Designing a minibinder against a SiaC family protein

A single tryptophan sits in the binding site of this target, a SiaC family regulatory phosphoprotein domain-containing protein from Salinivirgaceae, among helices and loops that mix hydrophobic and charged side chains. A 65-residue minibinder was mutated against this site, each trial building on the best design so far. All structures and effects were computed, by comparing predicted interfaces, and none was measured.

Target sequence, possibly one domain of the protein: MQTLHIDGTKVSPEVELNPKEGIFYFRGTSMSEDAVGFYMPIIDWLKAYAEKPNPKTHVTFHLTYFNTASSKLLWEIMILLQEIYKGGHDVKIDWVFQDEDEDMEEAGEIYAERMDIPVNLIINED

Starting binder: MEVRISEEEFDELDDIMFNADAEEALIAFSSFYYEYFGDDDLDFDQLFRLFYEDDGDFYLRIRRP

Modelled complex:
């Protein structure tokens, strides 16, 4: 399956979804006015990937901020990852947040509470 | 920053967040934002909100500079 890569901008994260290399990440800030438009291609890609996923899918979320609309689209992504996990494939999530960013830490906890996927909450101290 | 909300409001937001489609959810979130945090001056795209329960109380969280 083809790699999906999206360059980051001031208002949208960098995304790499690369099954060949086993690299899956979202990095940056997500506050686009058109969150549906930004995330729908990613969701469509993940739906196709879920039909024949890798044995292991390790996804990293390193978001410094995301708006309310993004939070809903990120949950749709979590649902797709949960379906892959429940289909018997190994899925792990690293949720990376800045030291002292209690809101971002709690956001990761809220998503994790609603899933069976192992979520590793990682403090980025840089 | 956070404001207290009712259990009924929390249950509605929770159902919308985790079970409704994205367009329906965004409309509902916008309605809750304006009801609790004010007027049409809020830039919805720059707000971070998650709602949660803590020790039997329910909250709507907002993140602003």
């Amino acid at each position: 399956m083809q790699t999906l890569h999206i360059d980051g901008t001031k208002v949208s994260p960098e995304v790499e979804l690369n099954p060949k290399e086993g690299i899956f990440y979202f990095r940056g800030t997500s506050m686009s006015e058109d969150a549906v438009g930004f995330y729908m291609p990613i969701i469509d890609w993940l739906k196709a990937y879920a039909e024949k996923p890798n044995p292991k899918t390790h996804v990293t979320f390193h978001l410094t901020y995301f708006n309310t609309a993004s939070s809903k689209l990120l949950w749709e992504i979590m649902i797709l990852l949960q379906e892959i996990y429940k289909g018997g494939h190994d899925v792990k999530i690293d949720w990376v947040f800045q030291d002292e960013d209690e809101d971002m830490e709690e956001a990761g906890e809220i998503y994790a509470e609603r899933m069976d996927i192992p979520v590793n909450l990682i403090i980025n101290e840089d | 920053m956070e404001v207290r909300i009712s259990e009924e409001e929390f249950d509605e937001l929770d159902d919308i967040m985790f079970n409704a489609d994205a367009e329906e959810a965004l409309i509902a979130f916008s309605s809750f934002y304006y009801e609790y945090f004010g007027d049409d001056d809020l830039d919805f795209d720059q707000l971070f909100r998650l709602f949660y329960e803590d020790d039997g109380d329910f909250y709507l969280r907002i993140r602003r500079p």

In the starting model, the binder's first helix lay against the target's Ser71, Lys72, Trp75, Ile110 and Arg114, and its second helix against Thr68, Ala69, Lys72 and Leu73. A binder loop and the following strand made backbone hydrogen bonds with the target's Tyr65, Asn67 and Thr68, while the third strand reached the target's Asp101 and Asp103.

Trial 1 made the binder mutation Arg63Lys in the third strand, where arginine formed a salt bridge with the target's Asp101. The modelled interface was about as good as before, and the starting design was retained. Lysine lost the bridge but contacted the target's Asp103 and made a backbone hydrogen bond with Tyr65, which may have compensated.

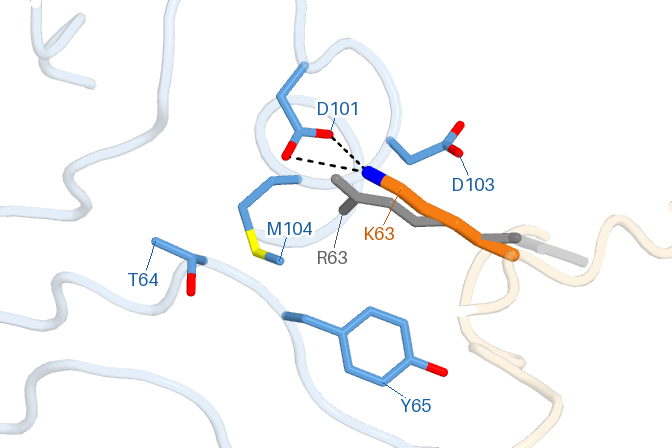
Arg63Lys near the target's Tyr65, Asp101 and Asp103, with the old side chain gray, the new one orange and target residues blue. Each close-up shows one of several predicted models, with close polar atoms joined by dashes; a bond that most other predictions lack is treated as absent in the text.

Trial 2 tested Phe48Tyr in the second strand. Phenylalanine rested against the target's Tyr65, Phe66, Asp103 and Ala107, with a backbone hydrogen bond to Tyr65. Predicted binding hardly changed, and the mutation was not kept. Tyrosine preserved every contact except that with Ala107, suggesting that the added hydroxyl was tolerated but offered little.

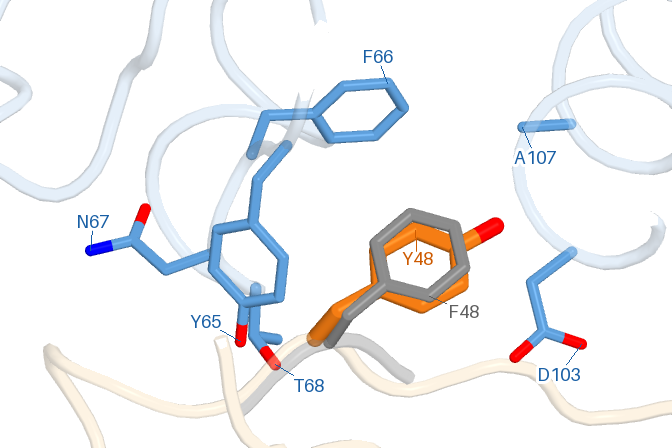
Phe48Tyr with the target's Tyr65, Phe66, Asp103 and Ala107.

In trial 3, Ala22Asp altered a second-helix residue that nestled against the target's Lys72 and Leu73. The variant was a far poorer predicted binder and was discarded. It could not be placed on the target with confidence. Although aspartate might in principle pair with lysine, here it probably forced a larger, charged group against leucine and close to the target's acidic Glu76.

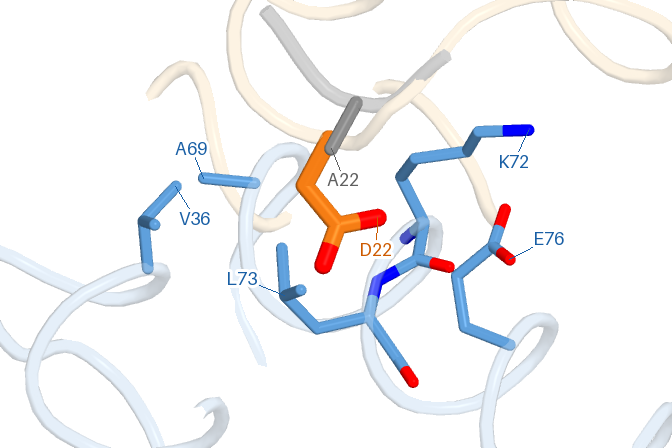
Ala22Asp laid onto the earlier pose, beside the target's Lys72, Leu73 and Glu76.

Trial 4 introduced Phe18Leu in the first helix, where the ring lay against the target's Trp75, Ile110 and Arg114. The modelled interaction became much weaker, so phenylalanine stayed. No reliable binding arrangement emerged. Leucine is hydrophobic too, but presumably could not replace the broad, flat face that a ring offers to tryptophan and arginine.

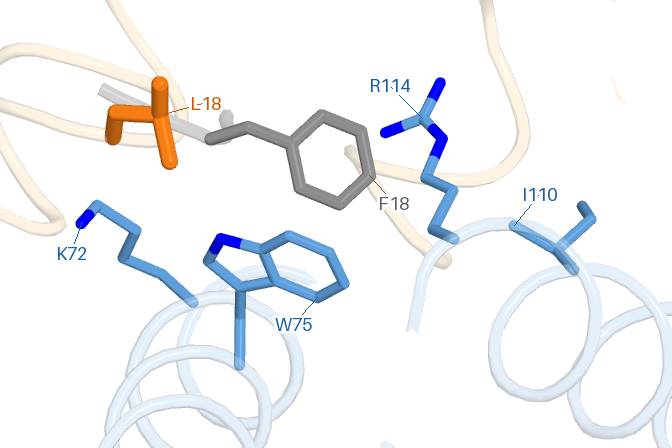
Phe18Leu with the target's Trp75, Ile110 and Arg114.

Trial 5 tried Phe18Ile at the same position, facing the same target residues. This variant underperformed in silico, plainly though less severely, and was dropped. Its placement was again uncertain. With both aliphatic replacements faring worse, the patch seemed to need the size or aromatic character of phenylalanine.

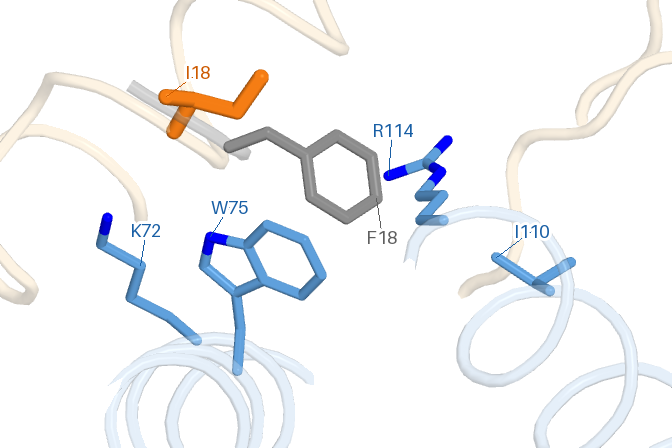
Phe18Ile with the target's Trp75, Ile110 and Arg114.

Trial 6 returned to the arginine paired with the target's Asp101, with Arg63Tyr. The variant was about level with the starting design in silico and did not replace it. Tyrosine only grazed the target's Asp103. Elsewhere, the binder's Ile16 gained a backbone hydrogen bond with the target's Lys72, while its Ala22 and Leu26 reached the target's Glu76 and Leu73, respectively. As with lysine, the salt bridge appeared dispensable.

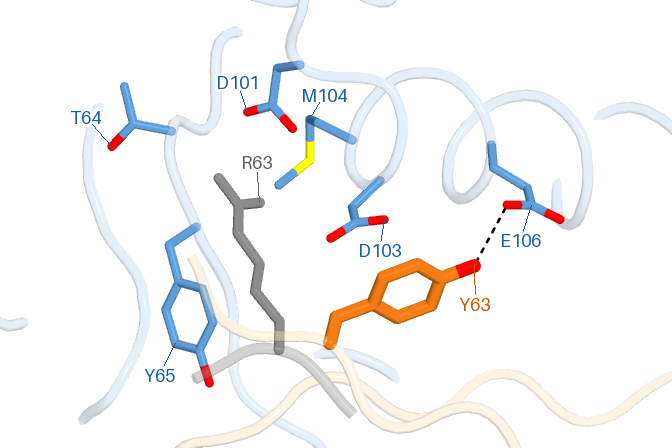
Arg63Tyr near the target's Tyr65, Asp101 and Asp103.

Trial 7 made Asp45Leu in the binder loop, at a residue joined to the target's Asn67 by a backbone hydrogen bond. The modelled interface deteriorated, and the mutation was rejected. The prediction settled on no trustworthy pose. Aspartate often stabilizes turns, so leucine may have disturbed the loop shape that presented the backbone to the target.

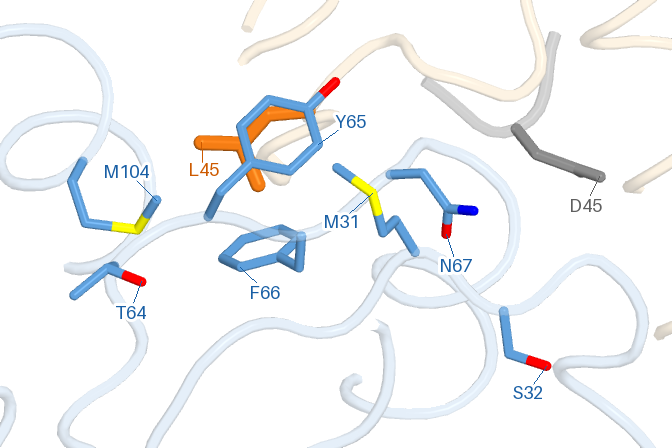
Asp45Leu laid onto the earlier pose, near the target's Tyr65, Phe66 and Asn67.

In trial 8, Phe44Tyr changed the neighboring loop residue, whose ring leaned on the target's Thr68. The result was a better predicted binder, which became the best design so far. Tyrosine only brushed Thr68, so direct contacts did not explain the gain. Its hydroxyl may have suited a partly exposed position.

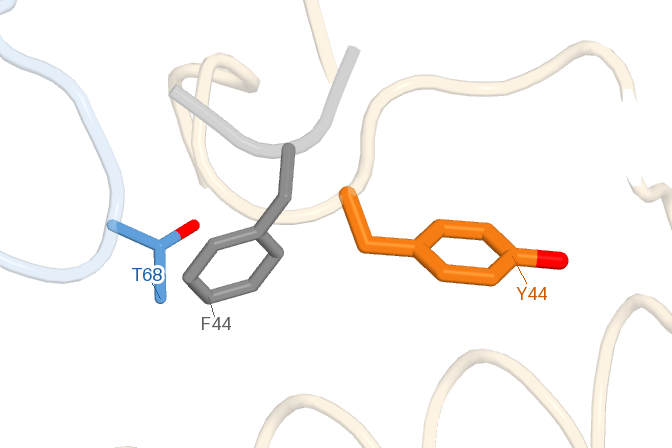
Phe44Tyr beside the target's Thr68.

Trial 9 added Asp43Val to this Tyr44 design, at a loop position with no consistent target contact. The modelled interaction got weaker, and aspartate was retained. Valine formed backbone-to-backbone hydrogen bonds with the target's Thr68 and Ala69, and the binder's Phe48 reached the target's Ile110. However, Phe48 lost both its packing and its hydrogen bond with the target's Tyr65, and the binder's Gln46 lost a hydrogen bond to the backbone of the target's Met31. The loop had apparently shifted, giving up more than it gained.

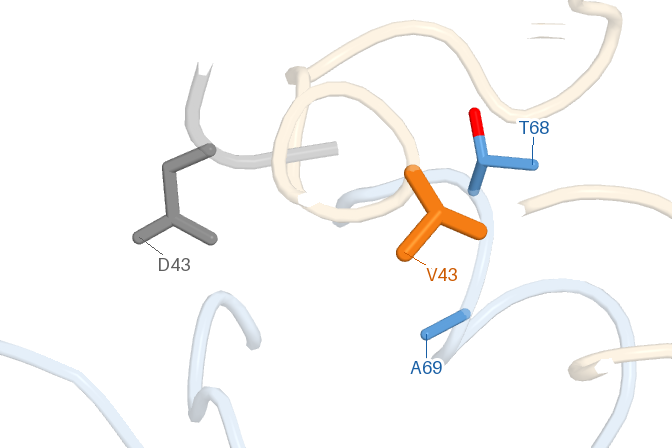
Asp43Val with the target's Thr68 and Ala69, the old binder laid onto the new pose.

Trial 10 tested Tyr52His in the second strand, where tyrosine lightly touched the target's Glu106 and Ile110. Predicted binding stayed much the same, and the mutation was set aside. Histidine made no lasting target contact. The binder's Phe18 gained contact with the target's Tyr111, and its Tyr44 with Met31 and Glu33, but its Gln46 and Leu47 lost hydrogen bonds to the target's Met31, Tyr65 and Thr68. These changes may have roughly cancelled.

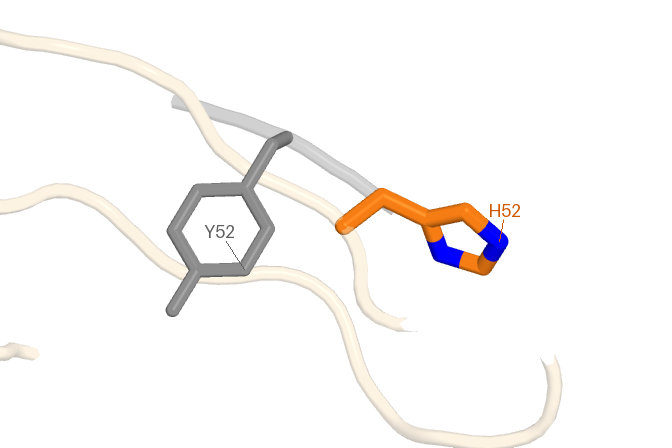
Tyr52His, with the old binder laid onto the new pose and no target residue near enough to draw.

Trial 11 made Phe48Met. In the best design so far, this ring touched the target's Tyr65, Phe66, Asp103, Met104 and Ala107. The modelled interface neither improved nor deteriorated appreciably, so phenylalanine remained. Methionine kept the backbone hydrogen bond with Tyr65 and all the packing except that with Ala107. Together with the tyrosine variant, this suggested that a large, mostly nonpolar side chain sufficed here, aromatic or not.

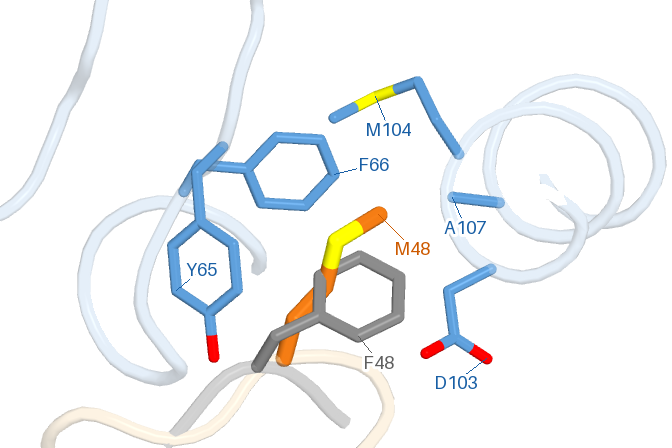
Phe48Met with the target's Tyr65, Phe66, Asp103, Met104 and Ala107.

In trial 12, Arg49Pro replaced a second-strand arginine that lay against the target's Thr68 and hydrogen-bonded to Ser71. The variant was a poorer predicted binder and was not pursued. Proline touched both residues without that hydrogen bond, and the binder's Met17, Leu26 and Leu50 lost their packing against the target's Lys72, Ala69 and Ala107, respectively. Proline restricts the backbone and lacks an amide hydrogen, so it may have distorted the strand.

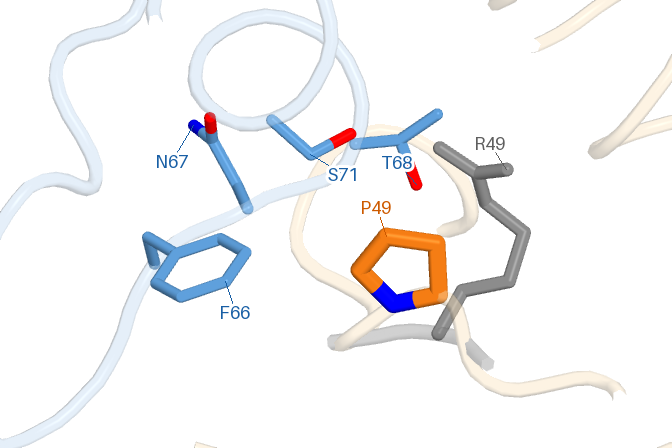
Arg49Pro with the target's Thr68 and Ser71.

Trial 13 tried Arg49Leu, replacing the same arginine beside the target's Thr68 and Ser71. The modelled interface improved greatly, and this became the best design so far. Leucine sat against Thr68 and made a backbone hydrogen bond with it. The binder's second helix also gained contacts, Ala22 with the target's Glu76 and Leu26 with Lys72 and Leu73. Since both replacements lost the Ser71 bond, that loss alone could not account for the proline result. A nonpolar residue that preserved a normal strand backbone probably let the surfaces fit more closely.

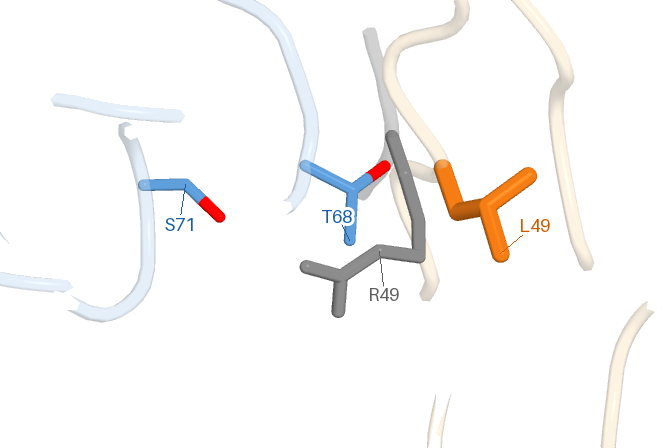
Arg49Leu with the target's Thr68 and Ser71.

Trial 14 introduced Leu47Met into the design carrying Tyr44 and Leu49. This loop leucine bonded through its backbone to the target's Thr68. The variant underperformed in silico, and leucine was kept. The hydrogen bonds survived, but the binder's Ala22 lost contact with the target's Lys72 and Glu76, and its Leu26 with Leu73. The branched side chain may have helped to position the second helix, an indirect role that flexible methionine filled less well.

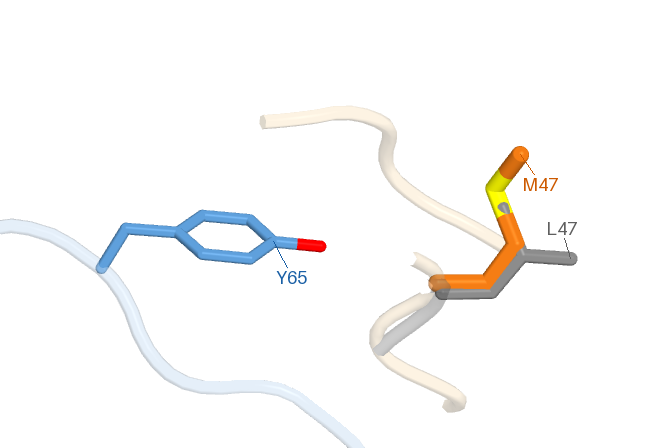
Leu47Met near the target's Tyr65.

Trial 15 made Asp21Ser in the loop between the helices, where aspartate had only glancing contact with the target's Lys72. The modelled interaction was essentially unchanged, and the mutation was not adopted. Serine touched Lys72 just as lightly, although the binder's Ala22, Leu26 and Leu50 lost contact with the target's Glu76, Leu73 and Glu106, respectively. The negative charge seemed to contribute little.

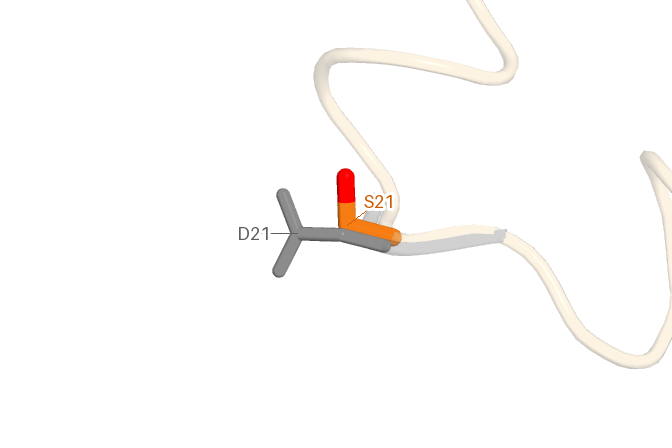
Asp21Ser, with no target residue near enough to draw.

In trial 16, Leu26Asp changed a second-helix residue that fitted against the target's Ala69, Lys72 and Leu73. The modelled interface deteriorated sharply, and the variant was abandoned. Aspartate held no stable target contact, and the binder's Ala22 lost its hold on the target's Lys72 and Glu76. As at position 22, a carboxylate probably did not suit this largely nonpolar surface, despite the nearby lysine.

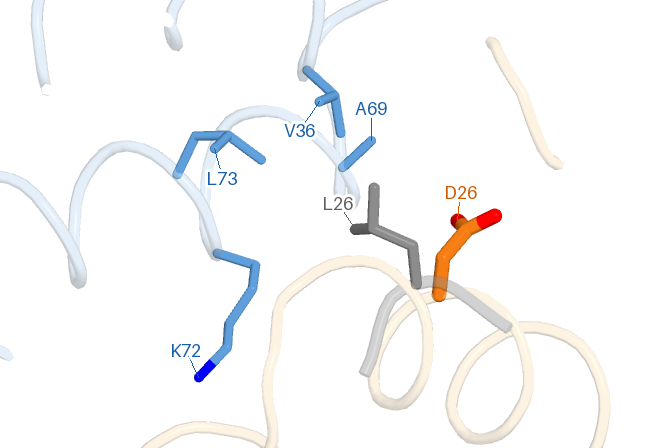
Leu26Asp with the target's Ala69, Lys72 and Leu73.

Trial 17 tested Arg63Leu. By this stage the arginine formed salt bridges with the target's Asp101 and Asp103, lay against Asp103 and made a backbone hydrogen bond with Tyr65. The variant outperformed the best design so far in silico and was kept. Leucine gave up the bridges while retaining the packing and the hydrogen bond. Exposed ion pairs often contribute little because they compete with water, and a compact nonpolar side chain may have fitted better. Lysine and tyrosine had also been tolerated, though on an earlier background, so the contacts left leucine's advantage partly unexplained.

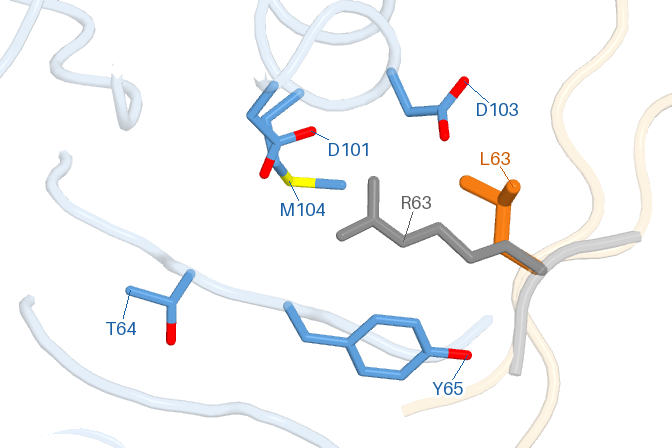
Arg63Leu near the target's Tyr65, Asp101 and Asp103.

The overall best design combined Phe44Tyr, Arg49Leu and Arg63Leu. It was a far better predicted binder than the starting design, and its interface was modelled with confidence.

Final binder: MEVRISEEEFDELDDIMFNADAEEALIAFSSFYYEYFGDDDLDYDQLFLLFYEDDGDFYLRILRP

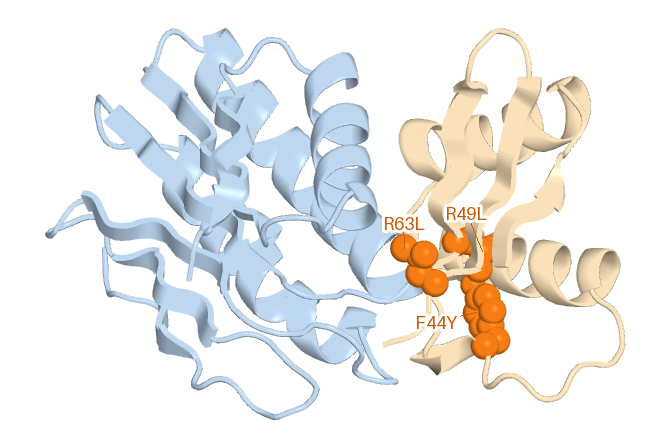
The final complex, with the target pale blue, the binder pale orange and the side chains that differ from the start as orange spheres.

For this target, the predictions favor an aromatic ring at binder position 18, against the target's Trp75, Ile110 and Arg114. Along the target's Lys72 and Leu73 they favor nonpolar residues, with alanine at binder position 22 and leucine at 26. Position 48 accepts phenylalanine, tyrosine or methionine against the target's Tyr65 and Phe66. Leucine is preferred to arginine at 49, beside the target's Thr68, and at 63, beside its Asp103. The binder loop that hydrogen-bonds to the target's Tyr65, Asn67 and Thr68 does best with Asp43, Tyr44, Asp45 and Leu47, even though both aspartates lie near the target's like-charged Glu33. The binder's Met17 against the target's Ser71 and Lys72, and its salt bridges from Asp14 to Arg114 and from Arg61 to Asp103, also appear in the final model but were not tested.

The predictions argue against leucine or isoleucine at binder position 18, aspartate at 22 or 26, proline at 49, methionine at 47 and hydrophobic replacements for the aspartates at 43 and 45. More generally, they favor close nonpolar packing and an undisturbed backbone over placing a complementary charge beside every charged target residue.